A protein surface made of short helix side chains and scattered charges poses an awkward chemical problem. Alanine and valine offer little to hold, while covering the acids beside them costs hydration that a binder has to repay. That is the situation on this target, a 4-oxalocrotonate tautomerase-like domain-containing protein from Burkholderiaceae, and the binder is an antibody Fv. Every structure and binding effect described here is computed rather than measured.

Target sequence: MPTLEVYLPQGHADDRKASLIQGLTQATVDAIGAPAESVRILLSELPATNIGLGGKLTPAGLPVIIAILIAGRTDAQKEALIAALSETSVAVLDVPLQATRVIIKDIPNTSFGLGGQTARALGR

Starting Fv: VH: QVQLVQSGAEVKKPGASVKVSCKASGYTFTIPIINWVRQAPRQGLEWMGMIELQVGVTRYAQKFKDRVTMTRDTSTSTVYMELSSLRSEDTAVYYCARLPRPDPEHGWTSYWGQGTLVTVSS VL: DIVMTQTPLSLSVTPGQPASISCRSSESLDHPDYPPGVYWYLHKPGQPPQLLIYLVSNRASGVPDRFSGSGSGTDFTLKISRVEAEDVGVYYCMQKVGTRVTFGGGTKVEIK

Modelled complex:
């Protein structure tokens, strides 16, 4: 049940953001085999005054994607996920590959809650 | 292994359109961007544009923006490049390519189709 | 669009001699966190282009160590320390920023 926190600059049209959500969902399905309906994506748009890189304001500090996974995926799956999310971001947002940053956080199935129950209690 | 296989050579008259296909195999949706590059006789390589296979986002070089359309069929892992209003200077070999990117299994690689000769003559 | 200006247009080289090919971009390709997106290809007659160098200076798999790349900002160079007969063809620099791609005009390398 991947949860993606996606930070991008303000200014993208609504249909571009919809394409990004669709593309990042499919990239996750393809890379790690998660069911599409289990992938949650939160987009956070930042104004230019809130994006820093190297001590300077710049849109080159985004996009950043934090992918929160229940632990258990292989290194190969994580490498595929990083590659797929980065390429999707480049294609949809028309950003340089070097501007993309993907961070994977593995969490124990006791630290993920759905409907008031842990993922472990739900058999996951 | 990754393969890009293109449709066969075509001969067209000025003013016609051509549609070249490129079928990807050896991987599916982990490498979503296909580029189109052409080379006219005695000229260099010229980027025409790209298509992203899953969502269908396209980007076209300014020179071709008004005459090129790129599409895909995700069920067959095939992309298409259509160039309209053909002129004699459009005579070229057209390539589909995956340009260099990191590949977890294969390192930095690029893959090119075999090329499709399009001849435009009256 | 970023323009890549490649020089010389051709080289005629005695086997075993070095060769140097220059590529200049119309704007800086530097990035704080990542090497410039500059690539070198060799295009031999009857074959698709072959990747030689990625991200300025990294040799692609199977590429001999006589090939080296360098540069930053707007100026990039491919060097062949000792040209061999199999190195004949047209060399291209390529930049890739985001989804947009530009090739240099090419450098034909021939054996004297």
């Amino acid at each position: 049940m991947p949860t993606l926190e996606v930070y991008l600059p303000q200014g993208h049209a609504d249909d571009r953001k919809a394409s990004l959500i669709q593309g990042l969902t499919q990239a996750t399905v393809d890379a790690i085999g998660a069911p599409a309906e289990s992938v949650r994506i939160l987009l956070s748009e930042l104004p230019a005054t809130n994006i820093g890189l190297g001590g300077k304001l710049t849109p080159a500090g985004l996009p950043v994607i934090i992918a929160i996974l229940i632990a258990g995926r292989t290194d190969a799956q994580k490498e595929a996920l990083i590659a797929a999310l980065s390429e999707t971001s480049v294609a949809v947002l028309d950003v340089p590959l070097q501007a993309t940053r993907v961070i994977i956080k593995d969490i124990p199935n006791t630290s993920f809650g759905l409907g008031g129950q842990t993922a472990r209690a739900l058999g996951r | 292994q990754v393969q890009l296989v293109q449709s066969g050579a075509e001969v067209k008259k000025p003013g016609a359109s051509v549609k070249v296909s490129c079928k990807a195999s050896g991987y599916t949706f982990t490498i979503p961007i296909i580029n189109w590059v052409r080379q006219a006789p005695r000229q260099g390589l010229e980027w025409m544009g790209m298509i992203e296979l899953q969502v269908g986002v396209t980007r076209y070089a300014q020179k071709f923006k008004d005459r090129v359309t790129m599409t895909r069929d995700t069920s067959t892992s095939t992309v298409y490049m259509e160039l309209s209003s053909l002129r004699s200077e459009d005579t070229a070999v057209y390539y589909c390519a995956r340009l260099p990117r990191p590949d977890p299994e294969h390192g930095w690689t690029s893959y090119w189709g075999q090329g499709t000769l399009v001849t435009v003559s009256s | 669009d970023i323009v890549m200006t490649q020089t010389p247009l051709s080289l005629s080289v005695t086997p075993g001699q070095p060769a140097s090919i220059s590529c200049r971009s119309s704007e800086s390709l530097d990035h704080p966190d990542y090497p410039p997106g500059v690539y070198w290809y060799l295009h031999k007659p009857g074959q698709p282009p072959q990747l030689l160098i990625y991200l300025v200076s990294n040799r692609a798999s199977g590429v001999p160590d006589r090939f080296s790349g360098s540069g930053s900002g707007t100026d990039f160079t491919l060097k062949i320390s000792r040209v061999e007969a199999e190195d004949v063809g047209v060399y291209y620099c390529m930049q890739k920023v985001g989804t947009r791609v530009t090739f240099g005009g090419g450098t034909k390398v021939e054996i004297k």

Numbering runs sequentially along each chain, with no antibody scheme. Binder residues are marked heavy or light, and each step is compared with the incumbent, the best design so far.

Step 1 combines heavy Pro32→Lys in CDR-H1 with light Thr99→Glu in CDR-L3. After these substitutions, the predicted affinity is lower. Heavy Pro32 rests against target Glu87, which the lysine only grazes despite its opposite charge. Light Thr99 sits against target Val90 and Ala91 and hydrogen bonds to Asp94, whereas the glutamate hardly reaches any of them. Placing one acid beside another is a plausible cost, though either substitution could be responsible. Neither is kept.

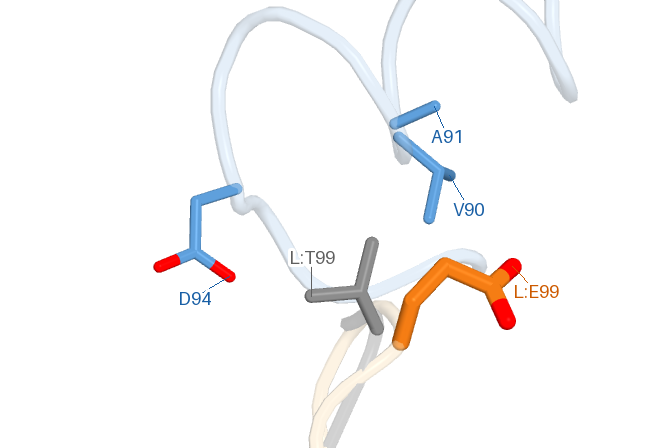
Light Thr99→Glu beside target Val90, Ala91 and Asp94, with the old side chain gray, the new one orange and target residues blue. Dashes in these pictures mark polar contacts in a single prediction; a bond that most other predictions lack is treated as absent in the text.

Step 2 tries heavy Arg59→Asn in CDR-H2 with light Tyr34→Glu in CDR-L1. The modelled interaction suffers badly, and the starting design stays. Although close to the like charge of target Arg16, heavy Arg59 forms a salt bridge with target Asp94 and hydrogen bonds to the backbone of Ala91 and Val92. Light Tyr34 lies against target Gln98. The variant cannot be placed reliably, so its contacts are unknown, but a short, neutral asparagine is unlikely to reproduce the arginine's network.

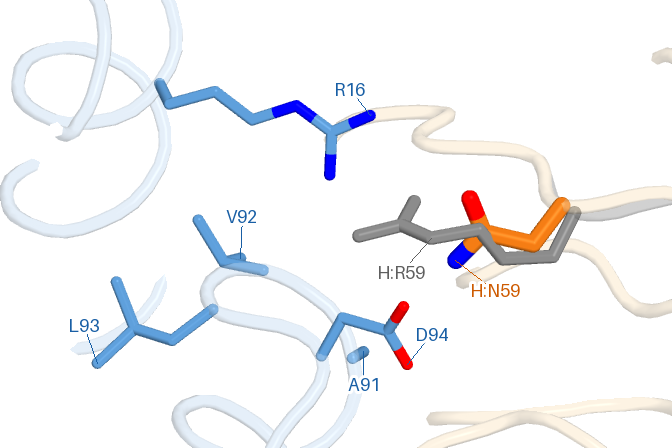
Heavy Arg59→Asn with target Arg16, Ala91, Val92, Leu93 and Asp94.

Step 3 pairs heavy Pro104→Glu in CDR-H3 with light Thr99→Ile. The pair is predicted to be very unfavorable for binding and is dropped. With no dependable structure for the variant, the explanation rests on what is removed. Heavy Pro104 lies on target Glu79 and Ala83, where a glutamate would probably meet repulsion. At light 99, isoleucine keeps threonine's branching but has no hydroxyl to offer target Asp94.

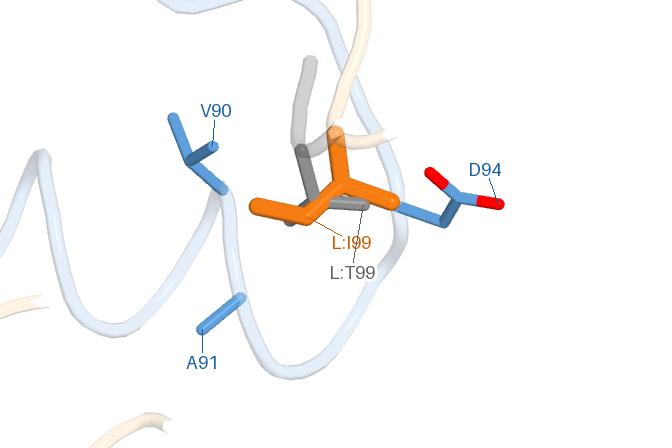
Light Thr99→Ile with target Val90, Ala91 and Asp94.

Step 4 makes heavy Pro104→Tyr and light Gly98→Trp. These CDR-H3 and CDR-L3 substitutions greatly weaken computed binding, so the incumbent stands. Light Gly98 skims target Val90 and the stretch from Asp94 to Leu97, while heavy Pro104 is already against a helix. There may be no room for a large ring at one or both positions, but the variant's placement is too uncertain to show a clash.

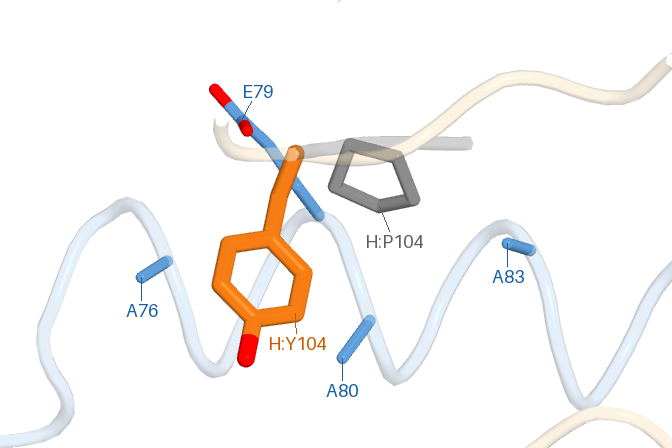
Heavy Pro104→Tyr with target Ala76, Glu79, Ala80 and Ala83.

Step 5 is heavy Pro32→Arg alone. It seems from the prediction that this variant binds more strongly than the incumbent. The arginine keeps the contact with target Glu87, adds one with Ala27 and makes a salt bridge to Asp30. Nearby, heavy Phe29 gains contact with target Ala80. Arginine's length probably lets it lie across two helices while delivering its charge to an acid. The substitution is carried forward.

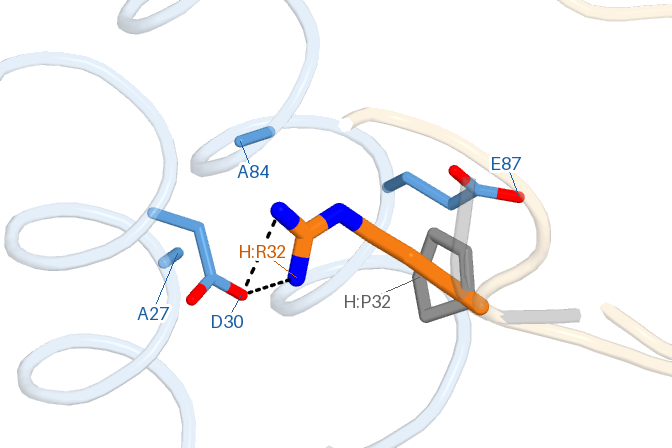
Heavy Pro32→Arg with target Ala27, Asp30, Ala84 and Glu87.

Step 6 is heavy Phe29→Ser in CDR-H1. This form is expected to grip the target about as tightly as the incumbent. The phenyl ring touches target Asp30, Ala31 and Ala80, and serine makes no lasting contact, so that packing apparently brings little net benefit. The incumbent keeps its phenylalanine.

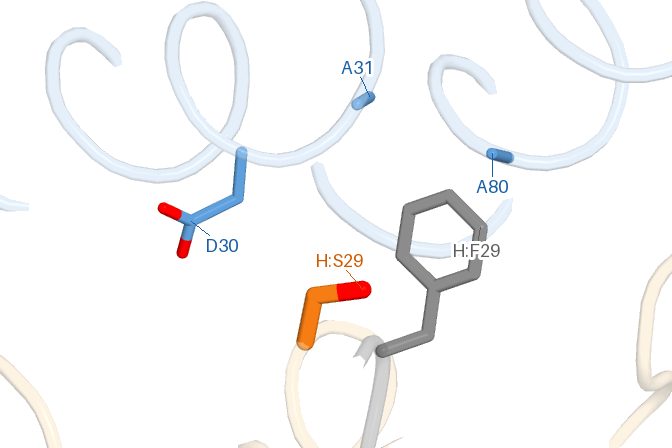
Heavy Phe29→Ser with target Asp30, Ala31 and Ala80.

Step 7 combines heavy Phe29→Trp with heavy Val57→Glu in CDR-H2. After both, the predicted affinity is about the same, and neither is adopted. Of the phenylalanine's partners, tryptophan retains only target Ala80. Heavy Val57 merely brushes target Arg16, Ala91 and Val92, while the glutamate forms a salt bridge with Arg16. Contacts also shift from light His31, Pro32 and Val97 to light Asp33 and Tyr34. The gains and losses may cancel, or the new bridge may only just repay its desolvation.

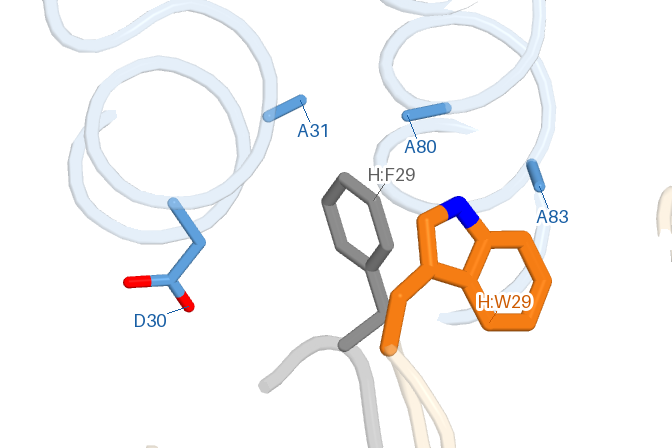
Heavy Phe29→Trp with target Asp30, Ala31, Ala80 and Ala83.

Step 8 tries heavy Arg32→Ser with heavy Arg101→Pro in CDR-H3. The computed interaction suffers severely, and both are discarded. In the incumbent, these arginines form salt bridges with target Asp30 and Glu87 respectively. Neither replacement can pair with an acid that way, and proline may also distort the loop. No trustworthy arrangement of the complex emerges to separate those explanations.

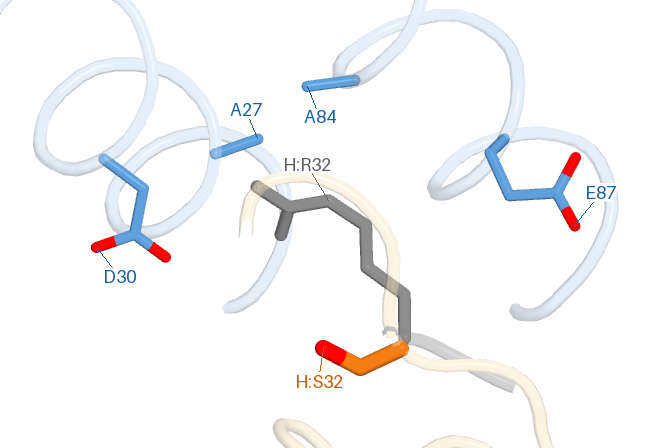
Heavy Arg32→Ser with target Ala27, Asp30, Ala84 and Glu87.

Step 9 pairs heavy Phe29→Ser with heavy Gln54→Asn in CDR-H2. Together they are favorable for predicted binding, and both enter the incumbent. Serine again gives up the ring's contacts, and asparagine touches target Gln26 just as glutamine does. Elsewhere, light His31 moves from target Gln98 to Ala60, light Asp33 replaces light Pro32 against target Leu53, and light Tyr34 replaces light Val97 against target Pro96. Since the serine alone is neutral in step 6, the shorter amide may help in this particular background, but the local contacts do not explain the gain.

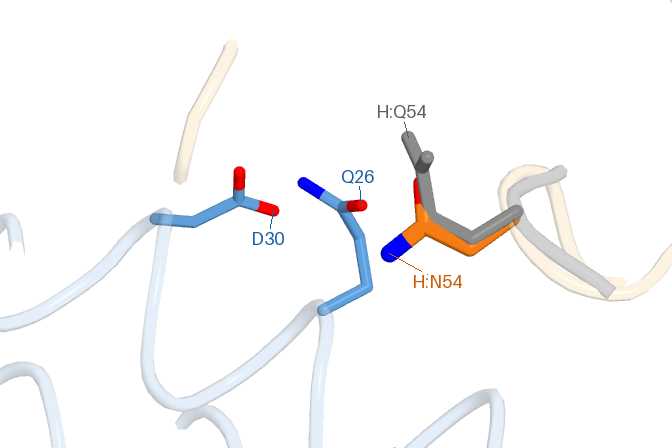
Heavy Gln54→Asn with target Gln26 and Asp30.

Step 10 makes heavy Arg101→Phe and light Pro35→Glu. These CDR-H3 and CDR-L1 substitutions strengthen modelled binding and are both kept. Phenylalanine loses the salt bridge to target Glu87 but still lies against that residue and extends onto Ala83 and Leu97. Heavy Arg98 now supplies the bridge to target Glu87, while heavy Pro102 gains contact with target Leu97 and light Leu55 with target Gln98. Light 35 has a backbone hydrogen bond to target Gln98 with either side chain. A reasonable reading is that more nonpolar surface is covered while the acid stays paired, although neither substitution is tested alone.

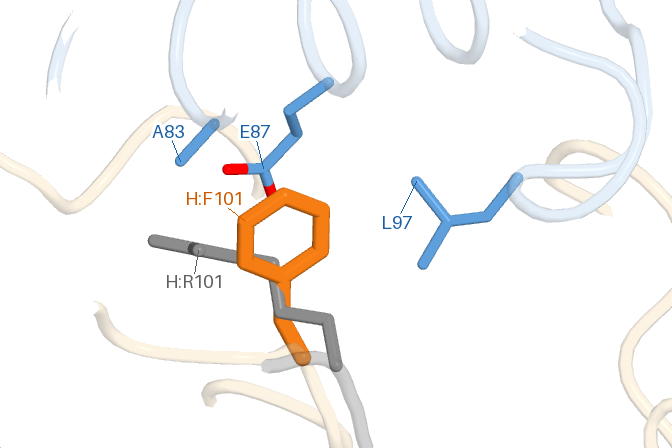
Heavy Arg101→Phe with target Ala83, Glu87 and Leu97.

Step 11 combines heavy Pro100→Ala in CDR-H3 with light Lys96→Gln in CDR-L3. This variant appears, as modelled, to bind more strongly than the incumbent, and replaces it. Neither position holds a contact with the target before or after. Heavy Ile33 gains a backbone hydrogen bond to target Glu87, while heavy Arg32 loses contact with target Ala84 and light Asp33 loses its salt bridge to target Arg101. The effect is presumably indirect, perhaps through how the loops settle.

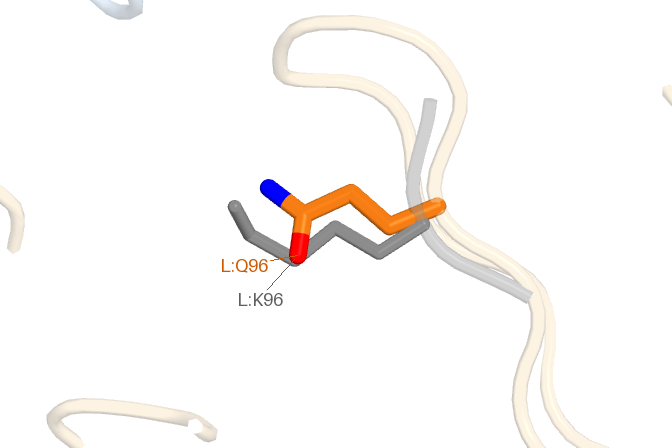
Light Lys96→Gln, with no target residue near enough to be drawn.

Step 12 is heavy Asn54→Gln alone. The glutamine form is predicted to grip about as tightly, so asparagine stays. Both amides lie against target Gln26, which suggests that any advantage of the shorter one in step 9 depends on the surrounding sequence.

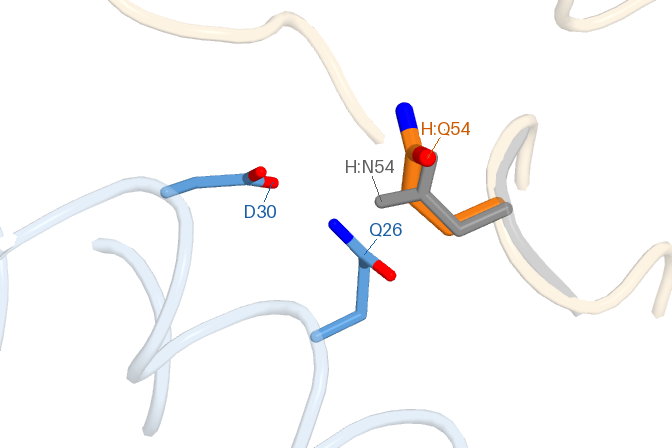
Heavy Asn54→Gln with target Gln26 and Asp30.

Step 13 tries heavy Ser29→Phe with light Arg100→Leu in CDR-L3. After these, the computed affinity is lower, and the incumbent is unchanged. Heavy Ser29 just grazes target Asp30, and the restored ring finds no stable contact. Light Arg100 is at the edge of contact with target Asp94, which leucine does not maintain. Losing a positive charge near that acid could matter even without a salt bridge.

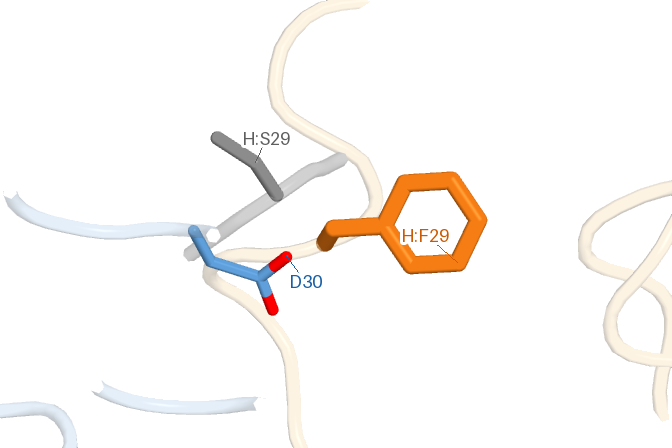
Heavy Ser29→Phe with target Asp30.

Step 14 pairs heavy Ser29→Phe with light Gln96→Arg. The predicted interaction is essentially unaffected, and neither is kept. Neither new side chain settles against the target. Because phenylalanine is tolerated here, light Arg100→Leu becomes the likelier cause of the loss in step 13, though compensation by light Arg96 cannot be excluded.

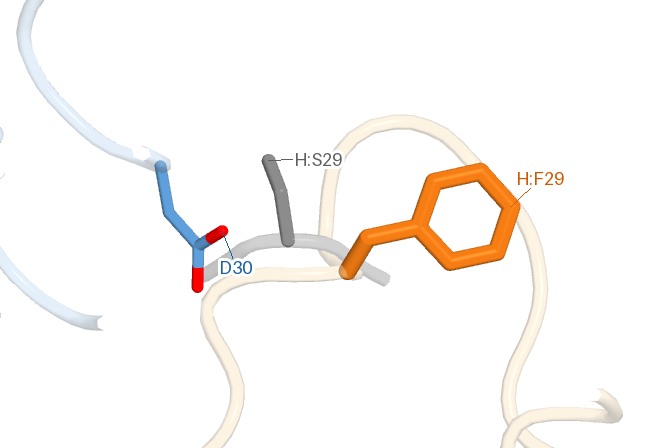
Heavy Ser29→Phe shown beside target Asp30.

The best design overall is the incumbent from step 11, predicted to bind far better than the start and with a confidently modelled interface. It carries heavy Phe29→Ser, Pro32→Arg, Gln54→Asn, Pro100→Ala and Arg101→Phe, plus light Pro35→Glu and Lys96→Gln.

Final Fv: VH: QVQLVQSGAEVKKPGASVKVSCKASGYTSTIRIINWVRQAPRQGLEWMGMIELNVGVTRYAQKFKDRVTMTRDTSTSTVYMELSSLRSEDTAVYYCARLAFPDPEHGWTSYWGQGTLVTVSS VL: DIVMTQTPLSLSVTPGQPASISCRSSESLDHPDYEPGVYWYLHKPGQPPQLLIYLVSNRASGVPDRFSGSGSGTDFTLKISRVEAEDVGVYYCMQQVGTRVTFGGGTKVEIK

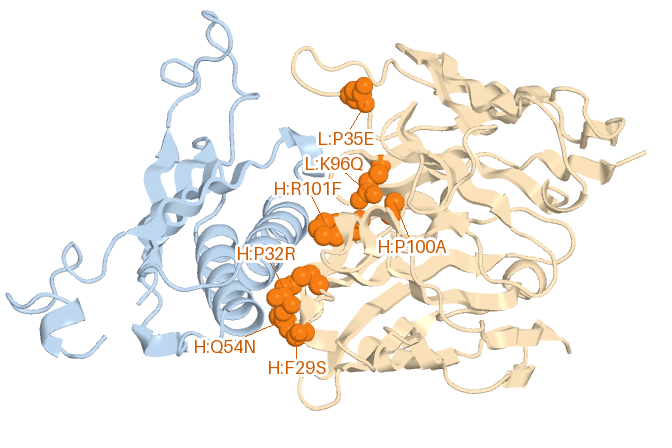
The whole final complex, with the target pale blue, the binder pale orange and side chains that differ from the start as orange spheres.

The predictions favor a binder that gives this target's acids partners: heavy Arg32 for target Asp30, heavy Arg98 for target Glu87, and heavy Arg59 with the small, hydrogen-bonding light Thr99 for target Asp94. Of these, only heavy Arg32 has its benefit isolated by a single substitution. Between the charges, the favored design puts nonpolar side chains on the helices, with an aromatic ring at heavy 101 over target Ala83 and Leu97, a compact proline at heavy 104, and heavy Ile33 on target Val90 and Ala91. Light Tyr34 covers target Pro96, Gln98 and Ala99.

Heavy 29 tolerates both small and aromatic residues, and heavy 54 accepts either amide. With the caution that the evidence comes from paired substitutions, the predictions disfavor acids at heavy 104 or light 34 and 99, isoleucine at light 99, large rings at heavy 104 or light 98, proline at heavy 101, and removing the arginines at heavy 32, heavy 59 or light 100.